# A nanobody against Heimdallarchaeum ribonuclease P protein component 1

Target, ribonuclease P protein component 1 from Heimdallarchaeum: MIFNKKLYIWAKLAVGIHGYYIEIVKSSIESLSNLSGVVVDETAHMIKVLSQDKIRTIPKKGSVFKITIEPGLTVRVNGENLLGKPEDRMKKKKYSW

Starting nanobody, numbered sequentially along the chain: QVQLQESGGGLVQAGDSLRLSCAASGRTDSIYAMGWFRQAPGKEREFVAASDDGTKYADSVKGRFTISRNNAKNTVYLQMNSLKPEDTAVYYCVASDFSIDKGDTSDDDNYYWGQGTQVTVSS

In silico complex, binder last:
Amino acid sequence: MIFNKKLYIWAKLAVGIHGYYIEIVKSSIESLSNLSGVVVDETAHMIKVLSQDKIRTIPKKGSVFKITIEPGLTVRVNGENLLGKPEDRMKKKKYSW
Amino acid sequence: QVQLQESGGGLVQAGDSLRLSCAASGRTDSIYAMGWFRQAPGKEREFVAASDDGTKYADSVKGRFTISRNNAKNTVYLQMNSLKPEDTAVYYCVASDFSIDKGDTSDDDNYYWGQGTQVTVSS
């Protein structure tokens, strides 16, 4: 039986990203580019990241993130694919990030 | 989709060097990692090297092979020094929007794959 890495990644993102380490690769807000830290809160349209002892609020739409799910597993995620709350995302198409 | 084009393979003698190249085209803005697998006759595909935020190597090639990347050209390179007959294989370029690890399977659905380039090392 072969482990399905894509299903694993989808599942880890679908249940919510609170607690993952994240880096903003691209943002519609230029000053947020290259910001990184731990996700401390997530709403339907925004994420809050603890970065250098400050909480920053970043829009999901128009952003691209690198999300470290666990040591050695980083994934590049289009913020459009994180729109909505985790429970609503579980109803969406698999393998979309 | 992402398309990968390898080049640089050939026939060399033991101790020689070769440099492989792989250019990505298409939806390249989604690529996080690029790397190389190889398959020798009668063997399963095996991990060789990967480049993402850092570099990773199979134990059998550490110190002899160097992976490097030009993100502006969406191109990954494999500099292969001190080649041995055991390095004879088809070398495949891979790309992915997530980490590539040496423990990963050669499951085609996980990565984008090139067509491969033959490297033959004679004694």

All structures and binding effects described here are computed, not measured.

## Around the target's T74 and R76

Y32Q+S99T is predicted to bind more tightly than the starting design and becomes the running best. In CDR1, Y32 lies against the target's K66 and T74, whereas Q32 rests on T74 and R76 and hydrogen-bonds to R76, a natural partner for an amide oxygen. In CDR3, T99 keeps the serine's bonds to the backbone of target T74 but loses the one to G72. Binder D29 also gains a salt bridge with target K26. The new polar contacts may explain the gain, though neither mutation is tested alone.

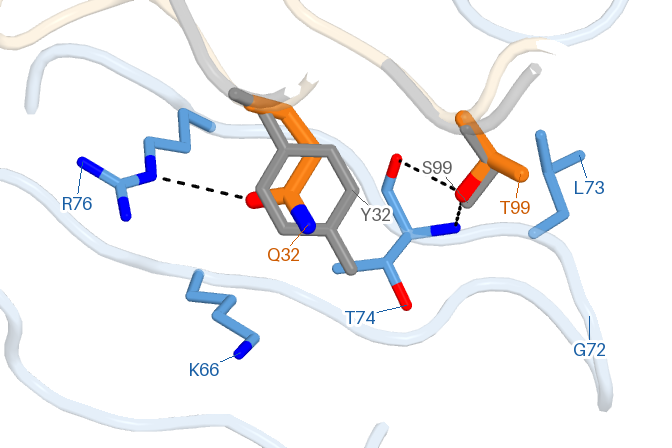
Y32Q+S99T beside target K66, G72, L73, T74 and R76, with old side chains gray, new ones orange and target residues blue. These views use one predicted model apiece and draw its polar contacts as dashes; the text counts only contacts that most of the models share.

With S30L+D97E, predicted affinity is higher, and both mutations join the running best. Binder S30 only grazes the target's R76, but L30 settles against V64 and N78, plausibly burying nonpolar surface that serine leaves exposed. Binder E97 retains the aspartate's backbone pairing with target R76 and its hydrogen bond to target W97, though it no longer leans on that tryptophan.

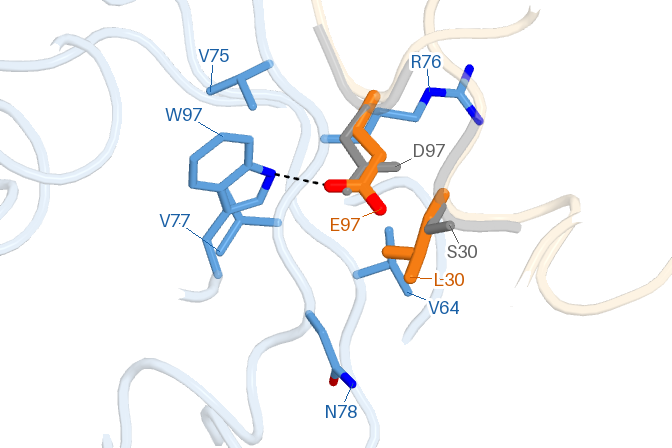
S30L+D97E with target V64, R76, V77, N78 and W97.

Q32W+T99S is predicted to bind much more weakly, so the running best stands. W32 spreads over the target's K66 and T74 through R76 but lacks the glutamine's hydrogen bond, while S99 regains the bond to target G72 and loses touch with L73. The nanobody sits differently, with new contacts at target F3 and K5, but binder D29 lets go of K26 and R76, and L30 leaves V64. The broader aromatic contact seems to come at the expense of CDR1's fit.

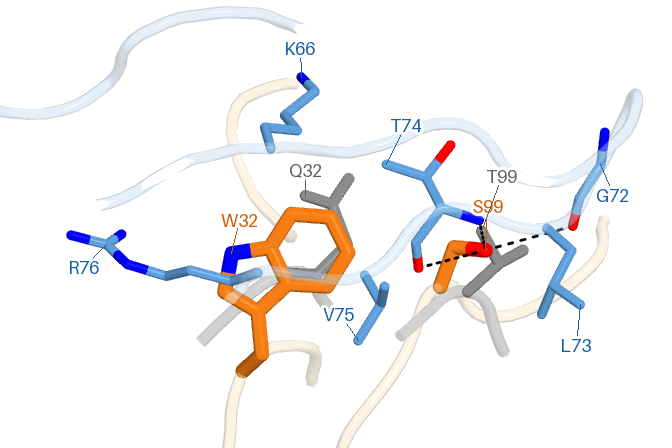
Q32W+T99S with target K66, G72, L73, T74, V75 and R76.

## CDR1 and its neighbors along the target's strands

Predicted affinity is far lower for I31D+E97F, which is set aside. In the running best, the backbones of binder I31 and E97 both hydrogen-bond to the target's R76. Phenylalanine cannot reproduce E97's side-chain bond to target W97, and aspartate puts a charge in place of a hydrocarbon. The variant has no reliable predicted placement, so its contacts are unknown.

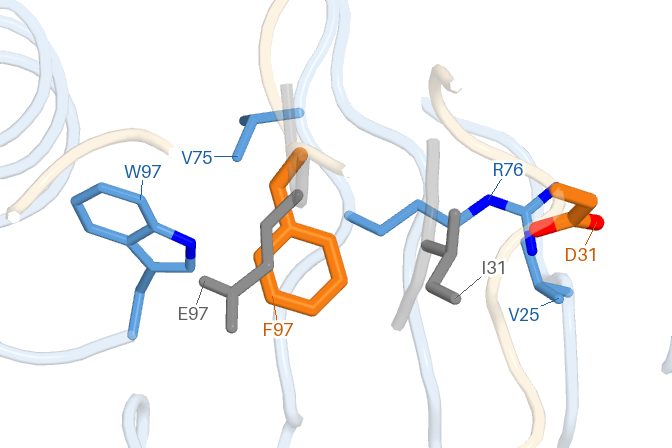
I31D+E97F laid onto the earlier design's pose, near target V25, V75, R76 and W97.

I31T+D53E is also predicted to be very harmful, and it cannot be positioned with confidence. Threonine keeps I31's branching but is smaller and polar. In CDR2, D53 forms a salt bridge with the target's K66, and glutamate keeps the charge on a longer arm. Two modest changes may be enough to upset the geometry, and neither is kept.

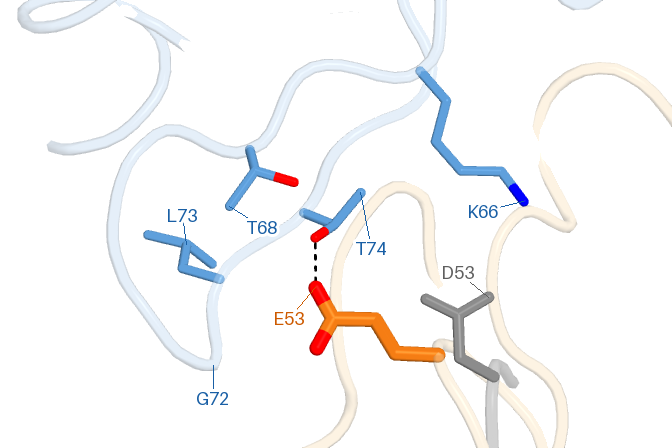
D53E with target K66, T68, G72, L73 and T74.

L30T+Q32D is predicted to bind far more weakly, with no dependable bound structure. Threonine offers less hydrocarbon than L30 for the target's V64 and N78. Aspartate could in principle pair with target R76, but it is shorter than Q32 and may not reach. The running best is unchanged.

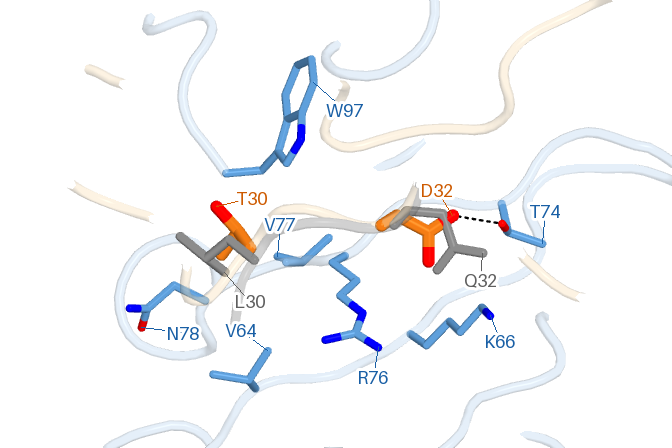
L30T+Q32D with target V64, K66, T74, R76 and N78.

For L30S+Q32W, predicted affinity is much lower than that of the running best. The restored serine gives up the target's V64 and N78 and only brushes R76, while W32 covers K66, T74 and R76 without a hydrogen bond. Binder D29 loses its salt bridge to target K26, and the backbones of I31 and T99 lose their bonds to target R76 and K5. The disturbance reaches well beyond the mutated residues.

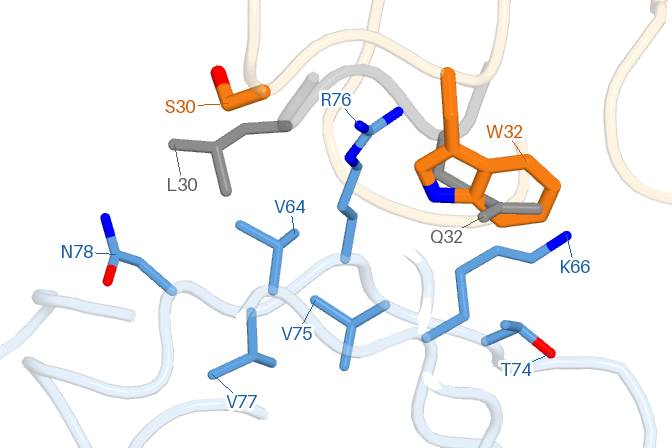
L30S+Q32W with target V64, K66, T74, R76 and N78.

I31A+Q32W is predicted to be strongly harmful and is dropped. A31 makes no lasting contact where I31 bonded to the target's R76, and W32 again trades the glutamine's hydrogen bond for contact with K66, T74 and R76. Binder D53 gains contacts with target T74, and T99 a bond to G72, but D29 parts from K26 and L30 from V64 and N78. Even with its leucine present, CDR1 appears to slip out of place.

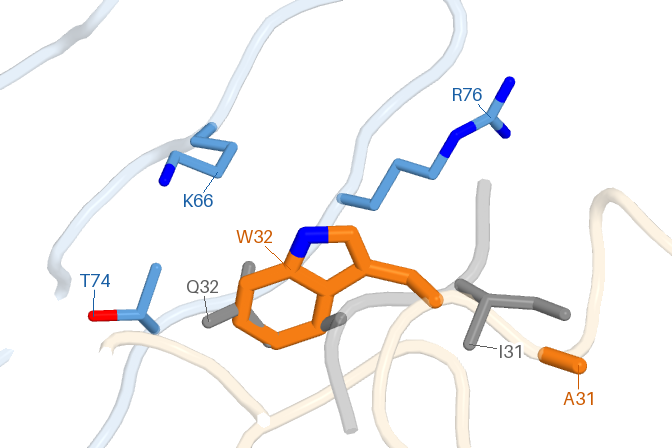
I31A+Q32W with target K66, T74 and R76.

L30F+T99L is predicted to bind much more weakly than the running best, and its position on the target is uncertain. Leucine lacks the hydroxyl with which T99 bonds to the backbone of target T74. Phenylalanine is nonpolar like L30, but its rigid ring may fit less well beside target V64 and N78.

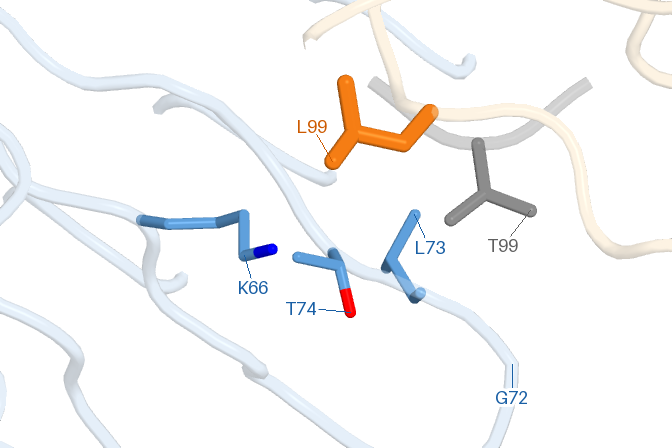
T99L with target K66, G72, L73 and T74.

## CDR3, the flanking loops and the target's N-terminal region

Predicted affinity is lower for I31W+D107Y, which is not adopted. Binder D107 has no persistent partner, and Y107 finds one in the target's F3. W31, however, only skims target R76 and loses I31's backbone bond. The new aromatic contact may be too little to offset that loss.

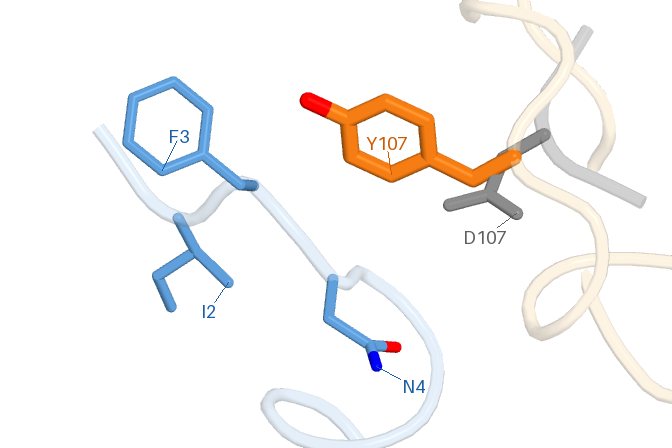
D107Y with target I2, F3 and N4.

Q32W+E97R is predicted to be very harmful and yields no trustworthy complex. Besides removing Q32's bond to the target's R76, it reverses the charge of a binder residue paired with that arginine's backbone. Repulsion from this basic surface is a possible contributor. The running best stays.

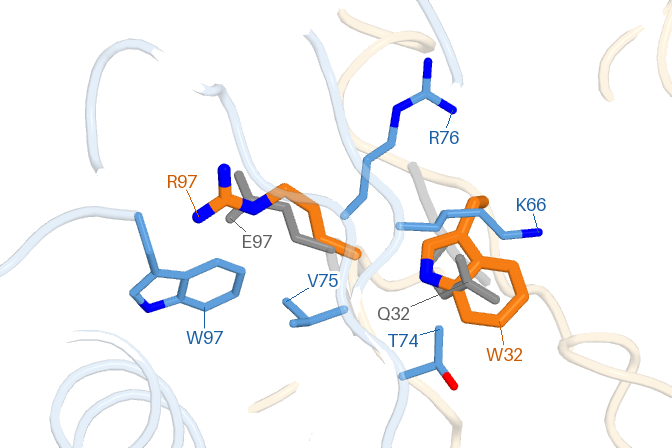
Q32W+E97R with target K66, T74, V75, R76 and W97.

Q32W+D101E is predicted to bind far more weakly, again without a settled placement, and is discarded. In the running best, D101 forms a salt bridge with the target's K5, which glutamate could in principle preserve. Every variant carrying W32 fares poorly, so this result says little about the longer acid itself.

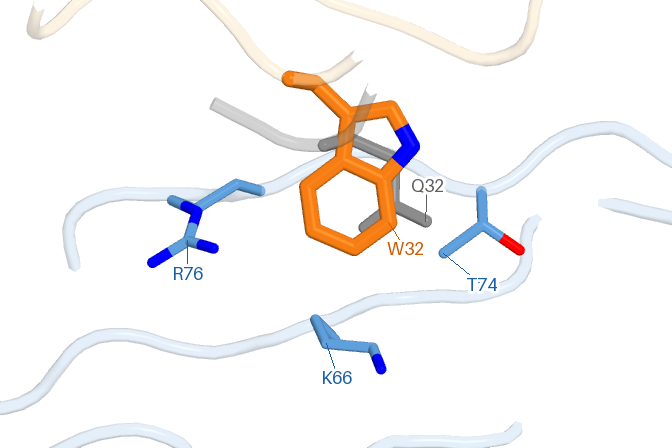
Q32W with target K66, T74 and R76.

With D53Y+D101T, predicted affinity is much lower than for the running best, and the binding position is unresolved. Each mutation neutralizes a binder aspartate paired with a target lysine, D53 with K66 and D101 with K5. Losing both salt bridges is a plausible cause, although the tyrosine's bulk could also matter.

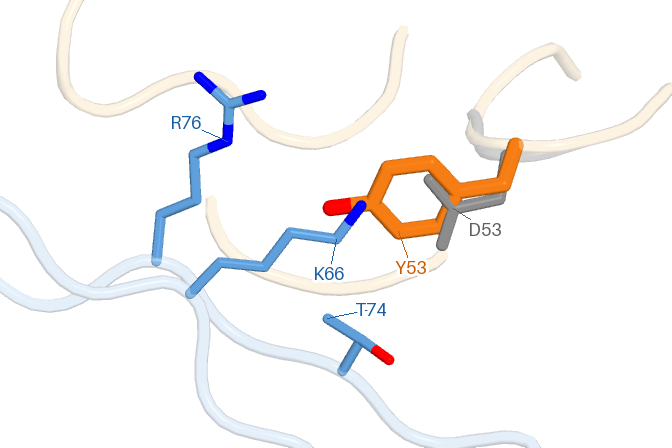
D53Y laid onto the earlier design's pose, near target K66, T74 and R76.

L30W+D104G is predicted to be strongly harmful and is not carried forward. W30 keeps the leucine's contacts with the target's V64 and N78 and adds V77, so the contacts show no obvious fault there. G104 gives up the aspartate's salt bridge with target K5 and makes no stable contact instead. That loss, perhaps with added flexibility in CDR3, may outweigh the extra packing.

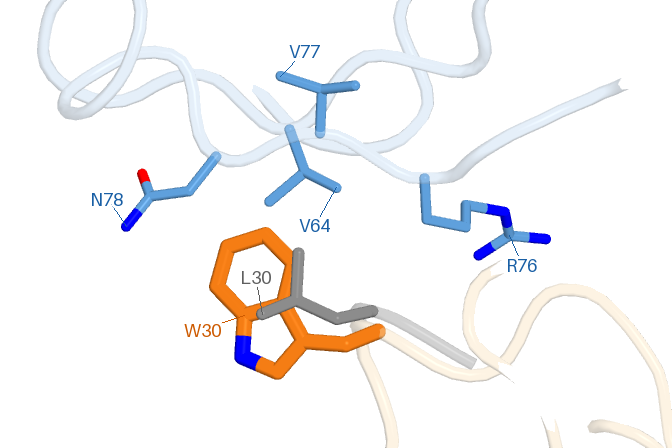
L30W with target V64, R76, V77 and N78.

I31S+D101R is predicted to bind more weakly, leaving the running best in place. S31 loses the backbone bond to the target's R76 and makes only glancing contact with it. R101 finds a salt bridge with target E70, but puts a positive charge close to K5, where D101 offered an attraction. The new pairing seems not to cover these costs.

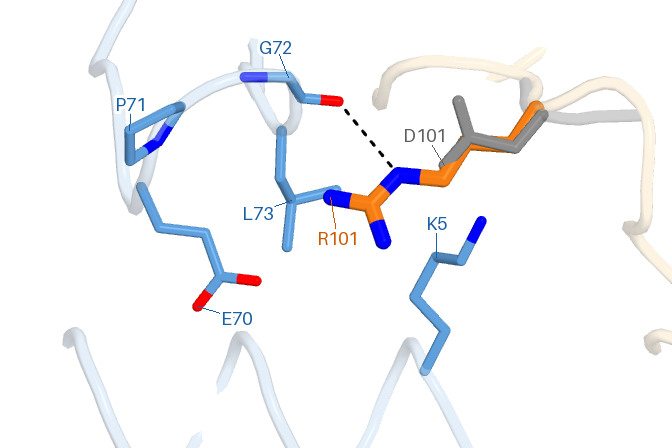
D101R with target K5, E70, P71, G72 and L73.

## The patch between the target's I9 and W97, and the adjoining strand

Predicted affinity is far lower for Q32A+F98L, which has no credible bound arrangement and is set aside. Binder F98 nestles among the target's K5, K6, I9, V75 and W97, and leucine offers this patch less surface and no aromatic ring. Alanine cannot make Q32's hydrogen bond to target R76. Either loss could be responsible.

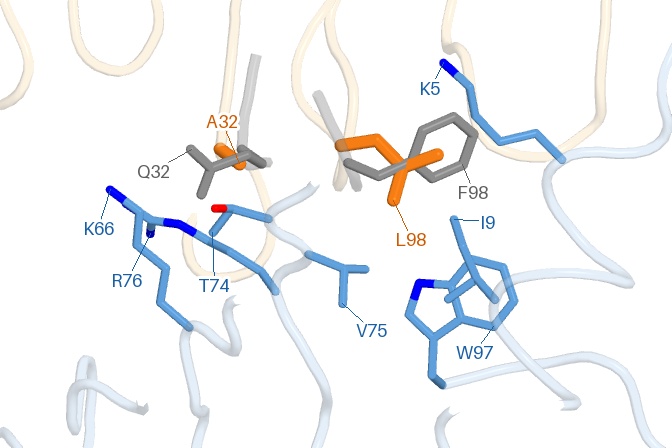
Q32A+F98L with target K5, I9, T74, V75, R76 and W97.

T99W+N110W is predicted to bind much more weakly than the running best, and the complex is too uncertain to read contacts from. Binder N110 has only fleeting contact with the target's N4, K5 and K6, but T99 lies tight against L73 and T74. A tryptophan at 99 removes the hydroxyl and may crowd the backbone pairing with T74.

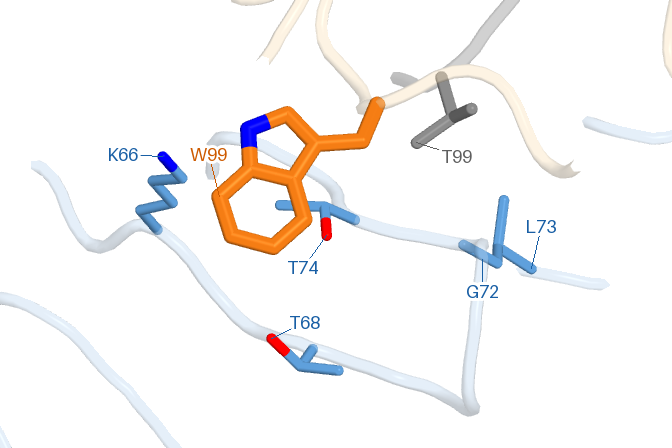
T99W laid onto the earlier design's pose, near target K66, G72, L73 and T74.

E97H+F98W is predicted to bind more tightly and becomes the running best. H97 keeps the backbone pairing with the target's R76, and rests against target W97 where the glutamate hydrogen-bonded to it. W98 touches the same target residues as F98, namely K5, K6, I9, V75 and W97, and binder L30 gains contact with V77. The larger ring may fill the patch more completely, but its share of the gain cannot be separated from the histidine's.

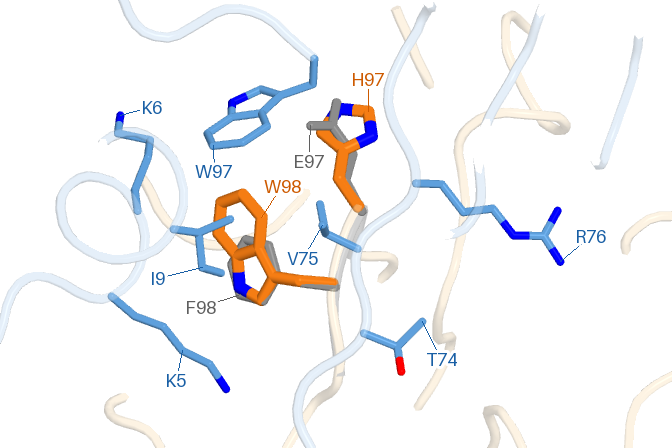
E97H+F98W with target K5, K6, I9, V75, R76 and W97.

D29G+L30K is predicted to be very harmful relative to this new running best, and no convincing placement emerges. Glycine removes D29's salt bridge with the target's K26. Lysine brings a charge to the largely nonpolar site where L30 now meets target V64, V77, N78 and W97. Both changes plausibly loosen CDR1, and neither is kept.

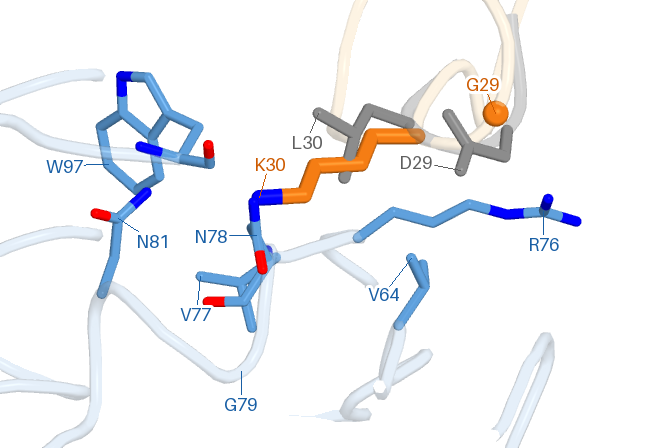
D29G+L30K laid onto the earlier design's pose, near target V64, R76, V77, N78 and W97.

## What this target wants

The best design overall carries S30L+Y32Q+D97H+F98W+S99T relative to the start. It is predicted to bind much more tightly than the starting nanobody, and its interface is modelled with confidence.

Final sequence: QVQLQESGGGLVQAGDSLRLSCAASGRTDLIQAMGWFRQAPGKEREFVAASDDGTKYADSVKGRFTISRNNAKNTVYLQMNSLKPEDTAVYYCVASHWTIDKGDTSDDDNYYWGQGTQVTVSS

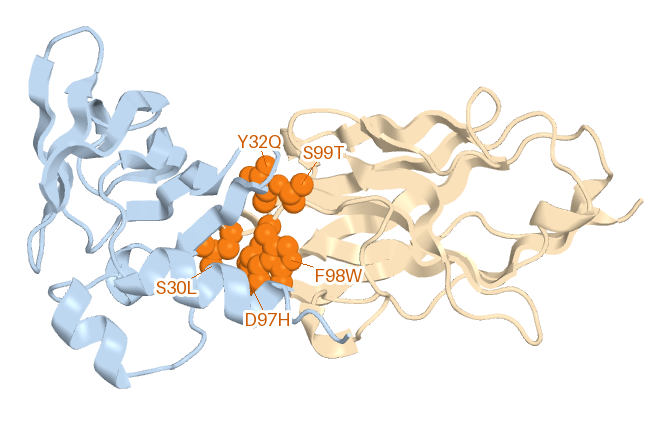
The whole final complex, with the target pale blue, the binder pale orange and side chains that differ from the start as orange spheres.

Because every variant changes two residues, preferences at single positions are inferences. The predictions favor a CDR3 that pairs backbone to backbone with the target's T74 and R76, through binder positions 99 and 97. Position 99 suits a small hydroxyl side chain, with threonine in the best design. Between them, position 98 wants a large aromatic for the patch around target I9, V75 and W97, and tryptophan does best alongside histidine at 97.

In CDR1, the predictions favor leucine at 30 against target V64, V77 and N78, and glutamine at 32 to hydrogen-bond with R76. They also favor isoleucine at 31, whose bond to R76 comes from the backbone, suggesting that its side chain helps shape the loop. Binder aspartates complement the target's lysines: D29 with K26, D53 with K66, and D101 and D104 with K5.

The predictions argue against removing those acids, placing positive charge at binder positions 30, 97 or 101, shrinking 98, or adding bulk at 32 or 99. On this surface, a larger side chain looks useful only where it leaves the backbone bonds and salt bridges intact.